# Minibinder design review: glycine cleavage system H protein

A lysine at the tip of a hairpin, the residue that carries the lipoyl cofactor in the natural protein, marked one end of the site on glycine cleavage system H protein. An 81-residue minibinder faced this site with two helices and a loop. All structures and binding effects described here were computed, and none should be taken as an experimental result.

Target sequence: MVNVPEGLRYTKTHEWVNVEDGVATMGATDYAQSELGDITYIELPEPGTEVTQTEPMGVIESVKAASDVYAAVSGEVTEINQDVVDAPETVNSSPYDAWFVRIRMSNPEELDNLMNAEDYETYVAEQEGGH

Starting binder: PPDFLLTESEIVAIMIGFRAELKGIFAAAAPSLGKREQRDLRKFLQRIMLAKLRELRPHLIPEEEYDRVRGRDRDRDRDRQ

This is the structural model for those sequences.
């Protein structure tokens, strides 16, 4: 039903992560944007901010709802995607291209806490069916 | 109490236009500002944008509901003949 690309890692709070050379690029999943509806506001930490896995680091608001954005890994934010902040609706149309931040990971072992695509698909299905 | 109702699409359109205006303000001011001042202005404009969204949200009506109510009103107007 929802799009869950292979090769990414996923959080329980519906963030996706791509890792390259010790840098994690992350954003919101297709499931997250579908649950939120039309996204109109995004607030992200400034470059240089230290973030901690599972702690809130930003805010995403749609017309009808507000949600925290949680850090998928611990480390230092090195870059934010200002284009997404300037055009939040791109998260609805292209969630896996609409990355939020890049984080230089301080603890790469934290990636073991994240789900692969198959596990995330199962997790999402349980939330839809189990509530 | 709100005097009017807005659909999701209408709030989205308002926010897109409002964001474009604020981006224009930043672009006009930014060349005469240092990095710290630019950061502070960007944060200020973001707070204004969030305040706008929260001003509009209480007027929200689901688009299906709005179209249904508006469609029924037009049908009644035609039937008055």

Each mutant was built from and compared with the incumbent, the best design up to that point. All changed positions belong to the binder.

## 1. V to T at position 12

Benchmarked against the starting design, the mutant with V to T at position 12 ranked higher for predicted binding. In helix 1, valine had rested against the target's D38. Threonine kept that contact and added a hydrogen bond, so a hydroxyl on a similarly sized side chain probably suited the carboxylate better. Binder L53 also gained contact with target S62. This mutant became the incumbent.

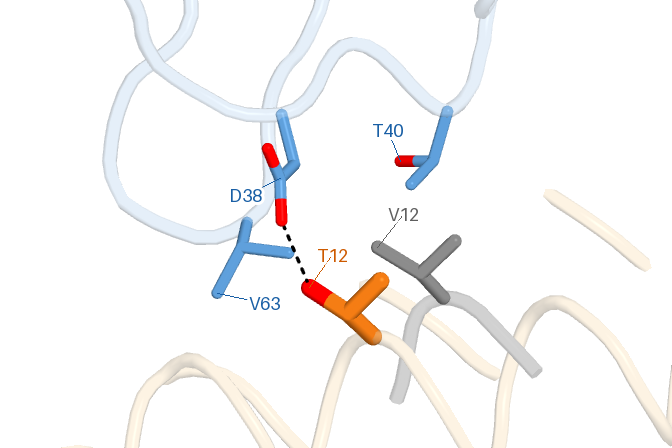
V to T at position 12, with the old side chain gray, the new one orange, and target D38, T40 and V63 blue. Here and below, any dashes link polar atoms that lie close in one sampled model; the discussion ignores those that don't recur across predictions.

## 2. K to E at position 35 and Q to N at position 46

With K to E at position 35 and Q to N at position 46, both in helix 2, modelled binding seemed stronger than the incumbent's. Neither residue at 35 had a steady target partner. Asparagine, like glutamine, lay against target Y41 and hydrogen-bonded to the I42 backbone, while binder E8 gained a hydrogen bond to the backbone of target D38. The contacts did not reveal which change mattered, and both were carried forward.

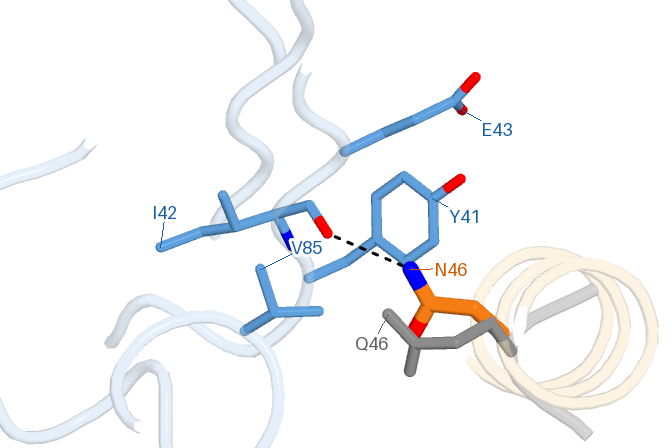
Q to N at position 46, with target Y41, I42, E43 and V85.

## 3. S to G at position 32 and L to R at position 50

Given S to G at position 32 and L to R at position 50, the mutant was expected to fall short of the incumbent in binding. Loop position 32 made no lasting target contact either way. In helix 2, arginine kept leucine's contacts with target Y41 and E61 and added salt bridges to E43 and E61. The cost of burying a charge, or a looser glycine loop, may have outweighed them. Neither change was kept.

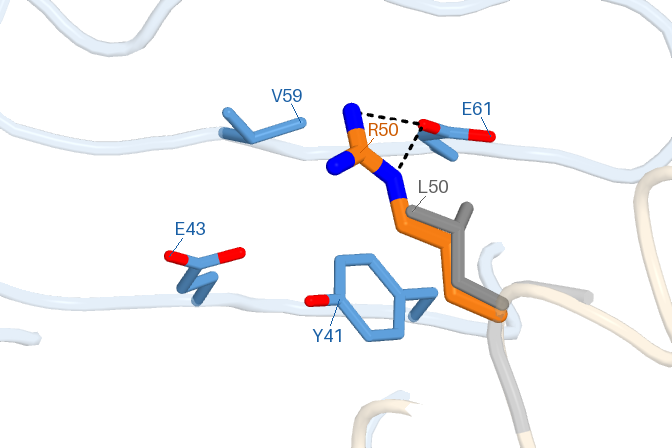
L to R at position 50, with target Y41, E43, V59 and E61.

## 4. L to Y at position 50

L to Y at position 50 was flagged for a steep fall in predicted affinity and dropped. Tyrosine still touched target Y41 but no longer E61, and the contacts gained earlier by binder E8 and L53 disappeared. The rigid ring probably fitted poorly in a space that accommodated leucine.

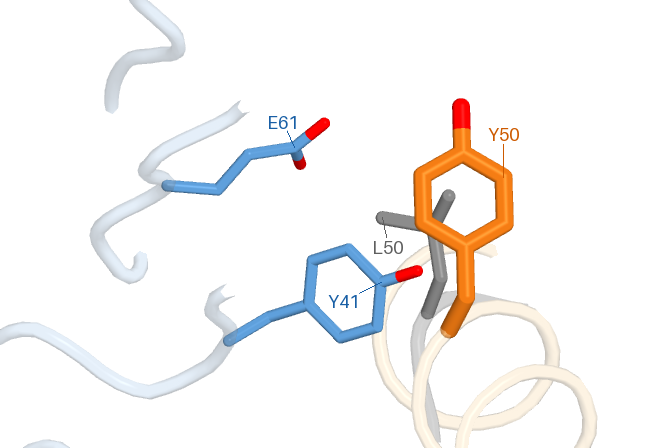
L to Y at position 50, beside target Y41 and E61.

## 5. R to V at position 19 and L to M at position 53

Set against the incumbent, the mutant with R to V at position 19 and L to M at position 53 ranked far lower for predicted binding. In the incumbent, R19 in helix 1 hydrogen-bonded to the backbone of target T40 and V85 and leaned on D86 and P88, while L53 in helix 2 touched target S62. The mutant could not be placed reliably on the target, and neither change could be singled out. Both were discarded.

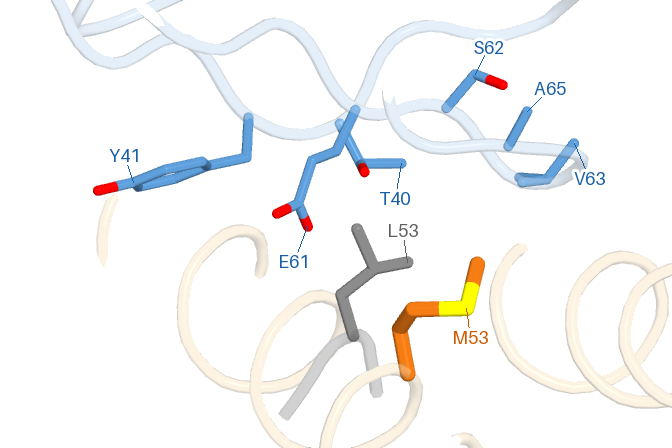
L to M at position 53, with target T40, Y41, E61, S62 and V63.

## 6. E to R at position 8 and R to K at position 19

After E to R at position 8 and R to K at position 19, computed binding appeared far weaker than the incumbent's. The helix 1 change at 8 removed a like-charge pairing with target D38, but lost the backbone hydrogen bond there and brought a positive charge near target K64. K19 traded arginine's contacts for a hydrogen bond to the target's D86 backbone and a salt bridge with E89. Binder N46 also let go of target Y41 and I42. Either change could have been responsible, and neither was retained.

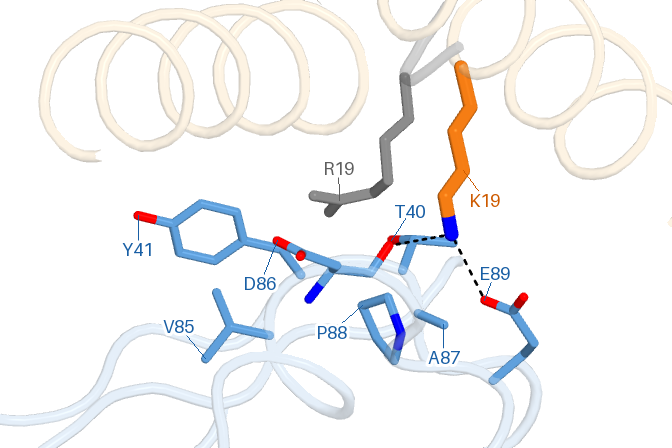
R to K at position 19, with target T40, V85, D86, P88 and E89.

## 7. L to K at position 53

With L to K at position 53, the mutant was expected to trail the incumbent in binding by a wide margin. Leucine had sat against target S62, whereas the mutant yielded no trustworthy bound arrangement. A charge was presumably hard to accommodate within the interface, and leucine stayed.

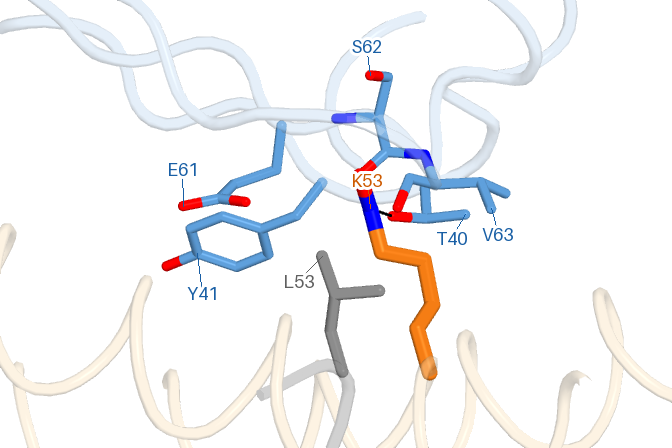
L to K at position 53, among target T40, Y41, E61, S62 and V63.

## 8. R to K at position 42

For R to K at position 42, predicted affinity came out roughly flat. This helix 2 position exchanged arginine's contact with target Q82 for a salt bridge from lysine to target D86. The trade was apparently even, and the incumbent kept its arginine.

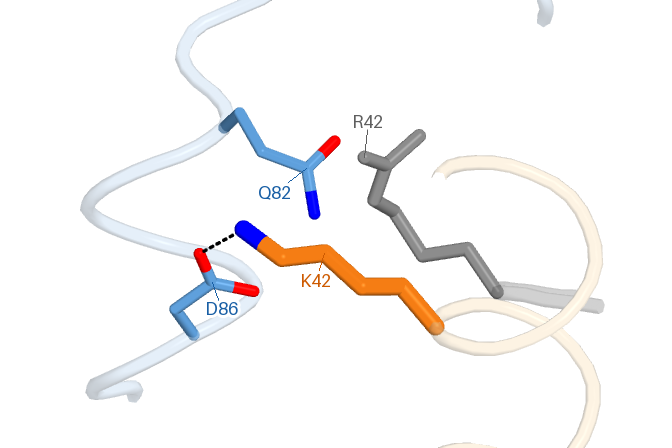
R to K at position 42, with target Q82 and D86.

## 9. L to Y at position 60

Compared with the incumbent, the mutant with L to Y at position 60 ranked higher for modelled binding. From a binder loop, both side chains lay against V63 and K64 at the target's hairpin tip. The partners were unchanged, but the broader ring may have better covered the valine and the lysine's hydrocarbon stem. This mutant became the incumbent.

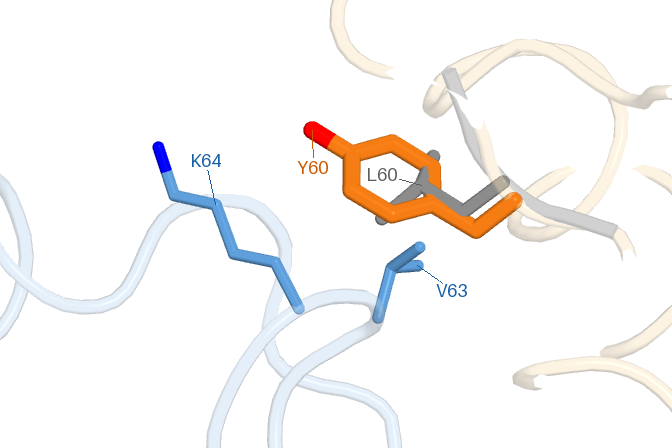
L to Y at position 60, beside target V63 and K64.

## 10. T to Y at position 12

Predicted binding with T to Y at position 12 seemed weaker than the incumbent's. Tyrosine touched target D38 and T40 but gave up the hydrogen bond to D38, and binder Y60 lost contact with target V63. Taken with the valine comparison, this suggested a preference for a hydroxyl held close to the helix. Threonine remained.

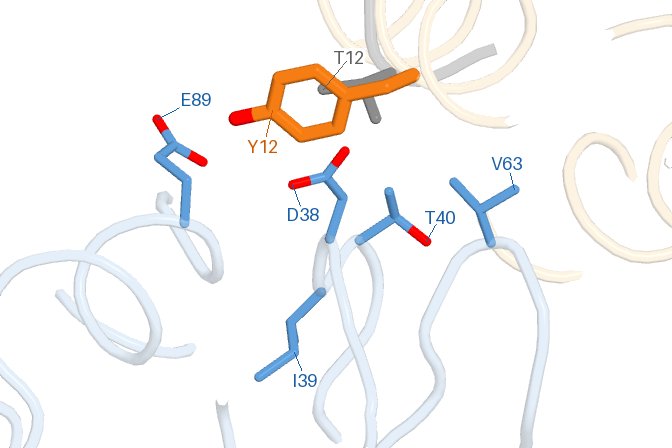
T to Y at position 12, with target D38, I39, T40 and V63.

## 11. R to N at position 19

Given R to N at position 19, the mutant was expected to bind far less well than the incumbent. No dependable complex emerged, so its contacts were unknown. Asparagine was probably too short to span the backbone of target T40 and V85 as arginine had. This change, which was rejected, showed that replacing R19 alone could cause a large predicted loss.

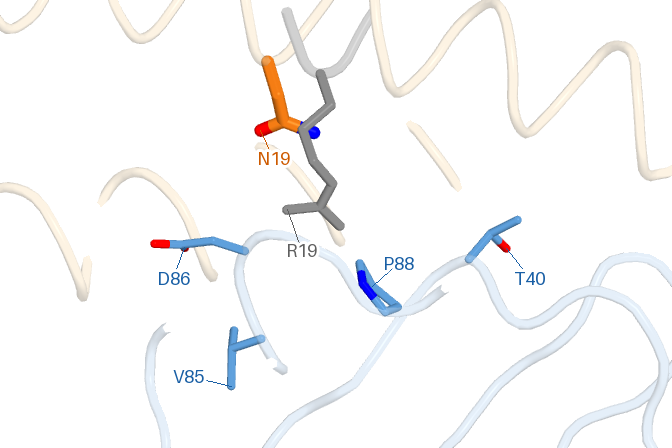
R to N at position 19, with the mutant laid onto the incumbent's pose beside target T40, V85, D86 and P88.

## 12. M to T at position 15

M to T at position 15 registered a large drop in predicted affinity. Methionine had reached from helix 1 to target T40, and the mutant's placement was uncertain. Threonine, shorter, more polar and less suited to a helix, plausibly failed to fill that space. The incumbent stood.

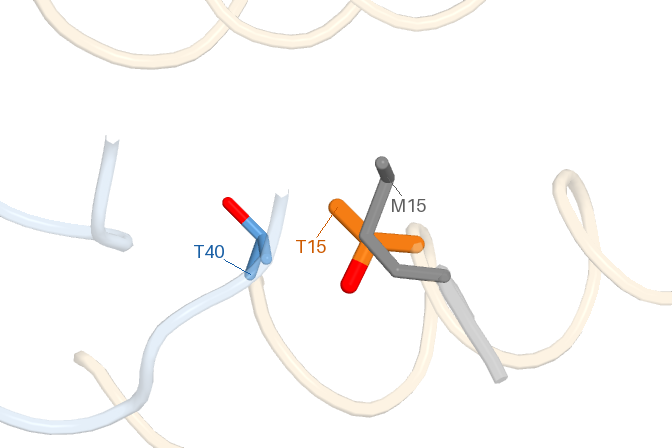
M to T at position 15, beside target T40.

## 13. I to V at position 11

Benchmarked against the incumbent, the mutant with I to V at position 11 ranked about equally for predicted binding. Both side chains met target V63 from helix 1, suggesting that isoleucine's extra carbon added little to this nonpolar contact. The change was not carried forward.

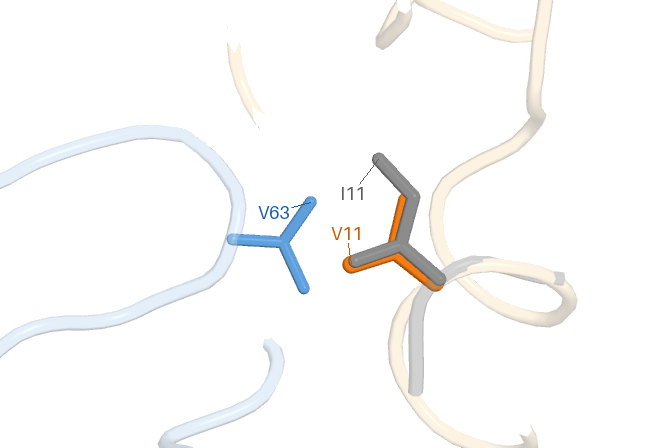
I to V at position 11, beside target V63.

## 14. M to V at position 15 and A to S at position 30

With M to V at position 15 and A to S at position 30, modelled binding looked much weaker than the incumbent's. Position 30, also in helix 1, had no regular target contact before or after. Valine still touched target T40, but binder R19 lost its hold on target V85 and D86, and binder N46 its hydrogen bond to target I42. A short, branched residue at 15 was again a plausible cause, although serine could not be excluded. Both changes were dropped.

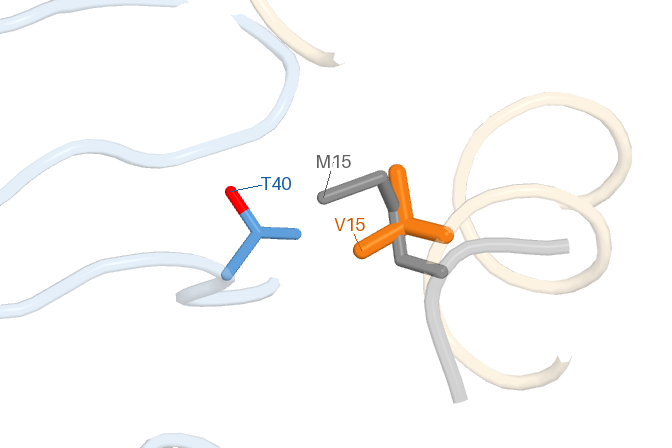
M to V at position 15, beside target T40.

## 15. R to P at position 47

Carrying R to P at position 47, the mutant was expected to fall far short of the incumbent in binding. Arginine's salt bridge to target E43 vanished, as did the hydrogen bond from neighbouring N46 to target I42. Proline lacks a backbone amide hydrogen and probably distorted helix 2, so the salt bridge's own worth remained unclear. Arginine was kept.

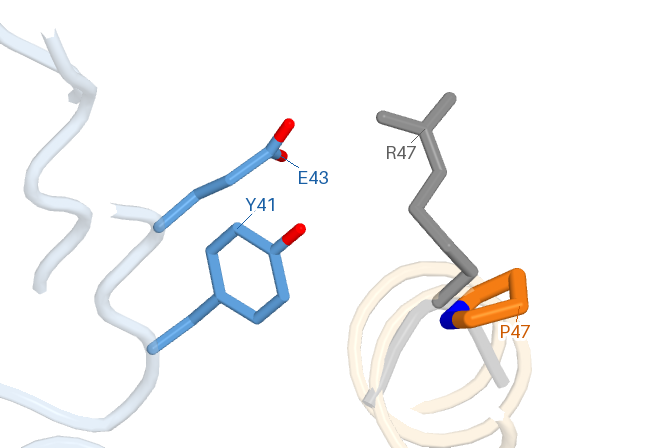
R to P at position 47, with target Y41 and E43.

## 16. R to L at position 57

R to L at position 57 sent predicted affinity sharply down. From helix 2, arginine had formed a salt bridge with target E61 and hydrogen bonds to the backbone of S62 and V63. Leucine merely rested against V63, and binder Y60 lost contact with target K64. The hairpin apparently needed a polar anchor here, and the incumbent was unchanged.

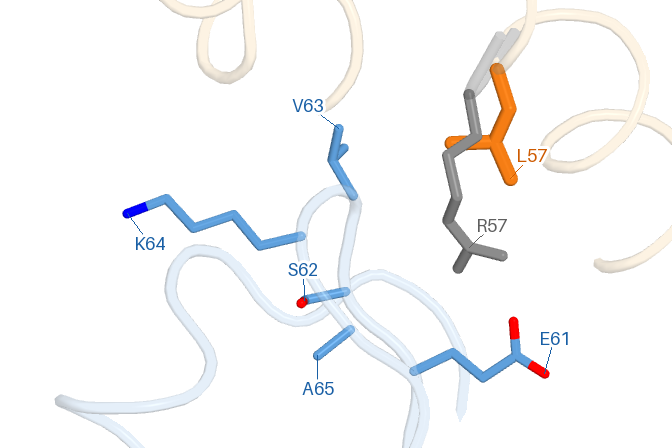
R to L at position 57, with target E61, S62, V63, K64 and A65.

## The best design and what the predictions favored

Mutant 9 was the overall best, ranking far above the start for predicted binding. It carried V to T at position 12, K to E at position 35, Q to N at position 46 and L to Y at position 60, and its interface was modelled with confidence.

Final binder: PPDFLLTESEITAIMIGFRAELKGIFAAAAPSLGEREQRDLRKFLNRIMLAKLRELRPHYIPEEEYDRVRGRDRDRDRDRQ

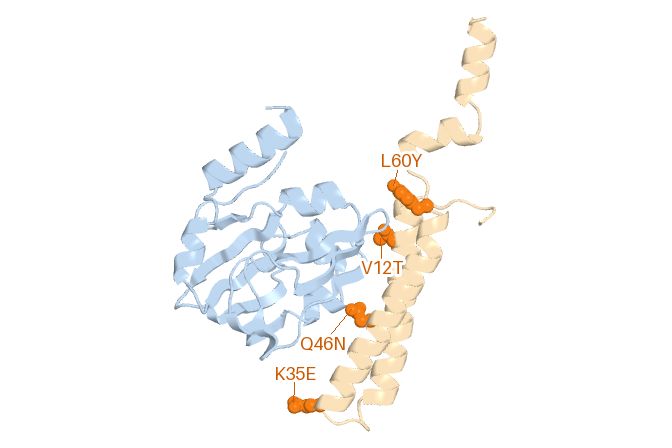
The whole final complex, with the target pale blue, the binder pale orange and the side chains that differ from the start as orange spheres.

The predictions favored arginines that gripped the target's backbone: binder R19 at T40 and V85, and binder R57 at S62 and V63, beside its salt bridge to E61. Between them, they favored nonpolar side chains with reach, the binder's M15, L50 and L53, over target T40, Y41 and E61. A small hydrogen-bonding residue at 12 suited target D38, and tyrosine at 60 suited target V63 and K64. Binder N46 held the target's I42 backbone, while binder K43, R47 and R54 paired with target E46, E43 and E61. Positions 11 and 42 tolerated conservative changes.

The predictions argued against shortening the side chains at 15 or 19, tyrosine at 12 or 50, lysine at 53, leucine at 57 and proline within helix 2. Although the site was acidic, extra positive charge was no dependable route to stronger predicted binding, and fit and backbone hydrogen bonds appeared to matter more.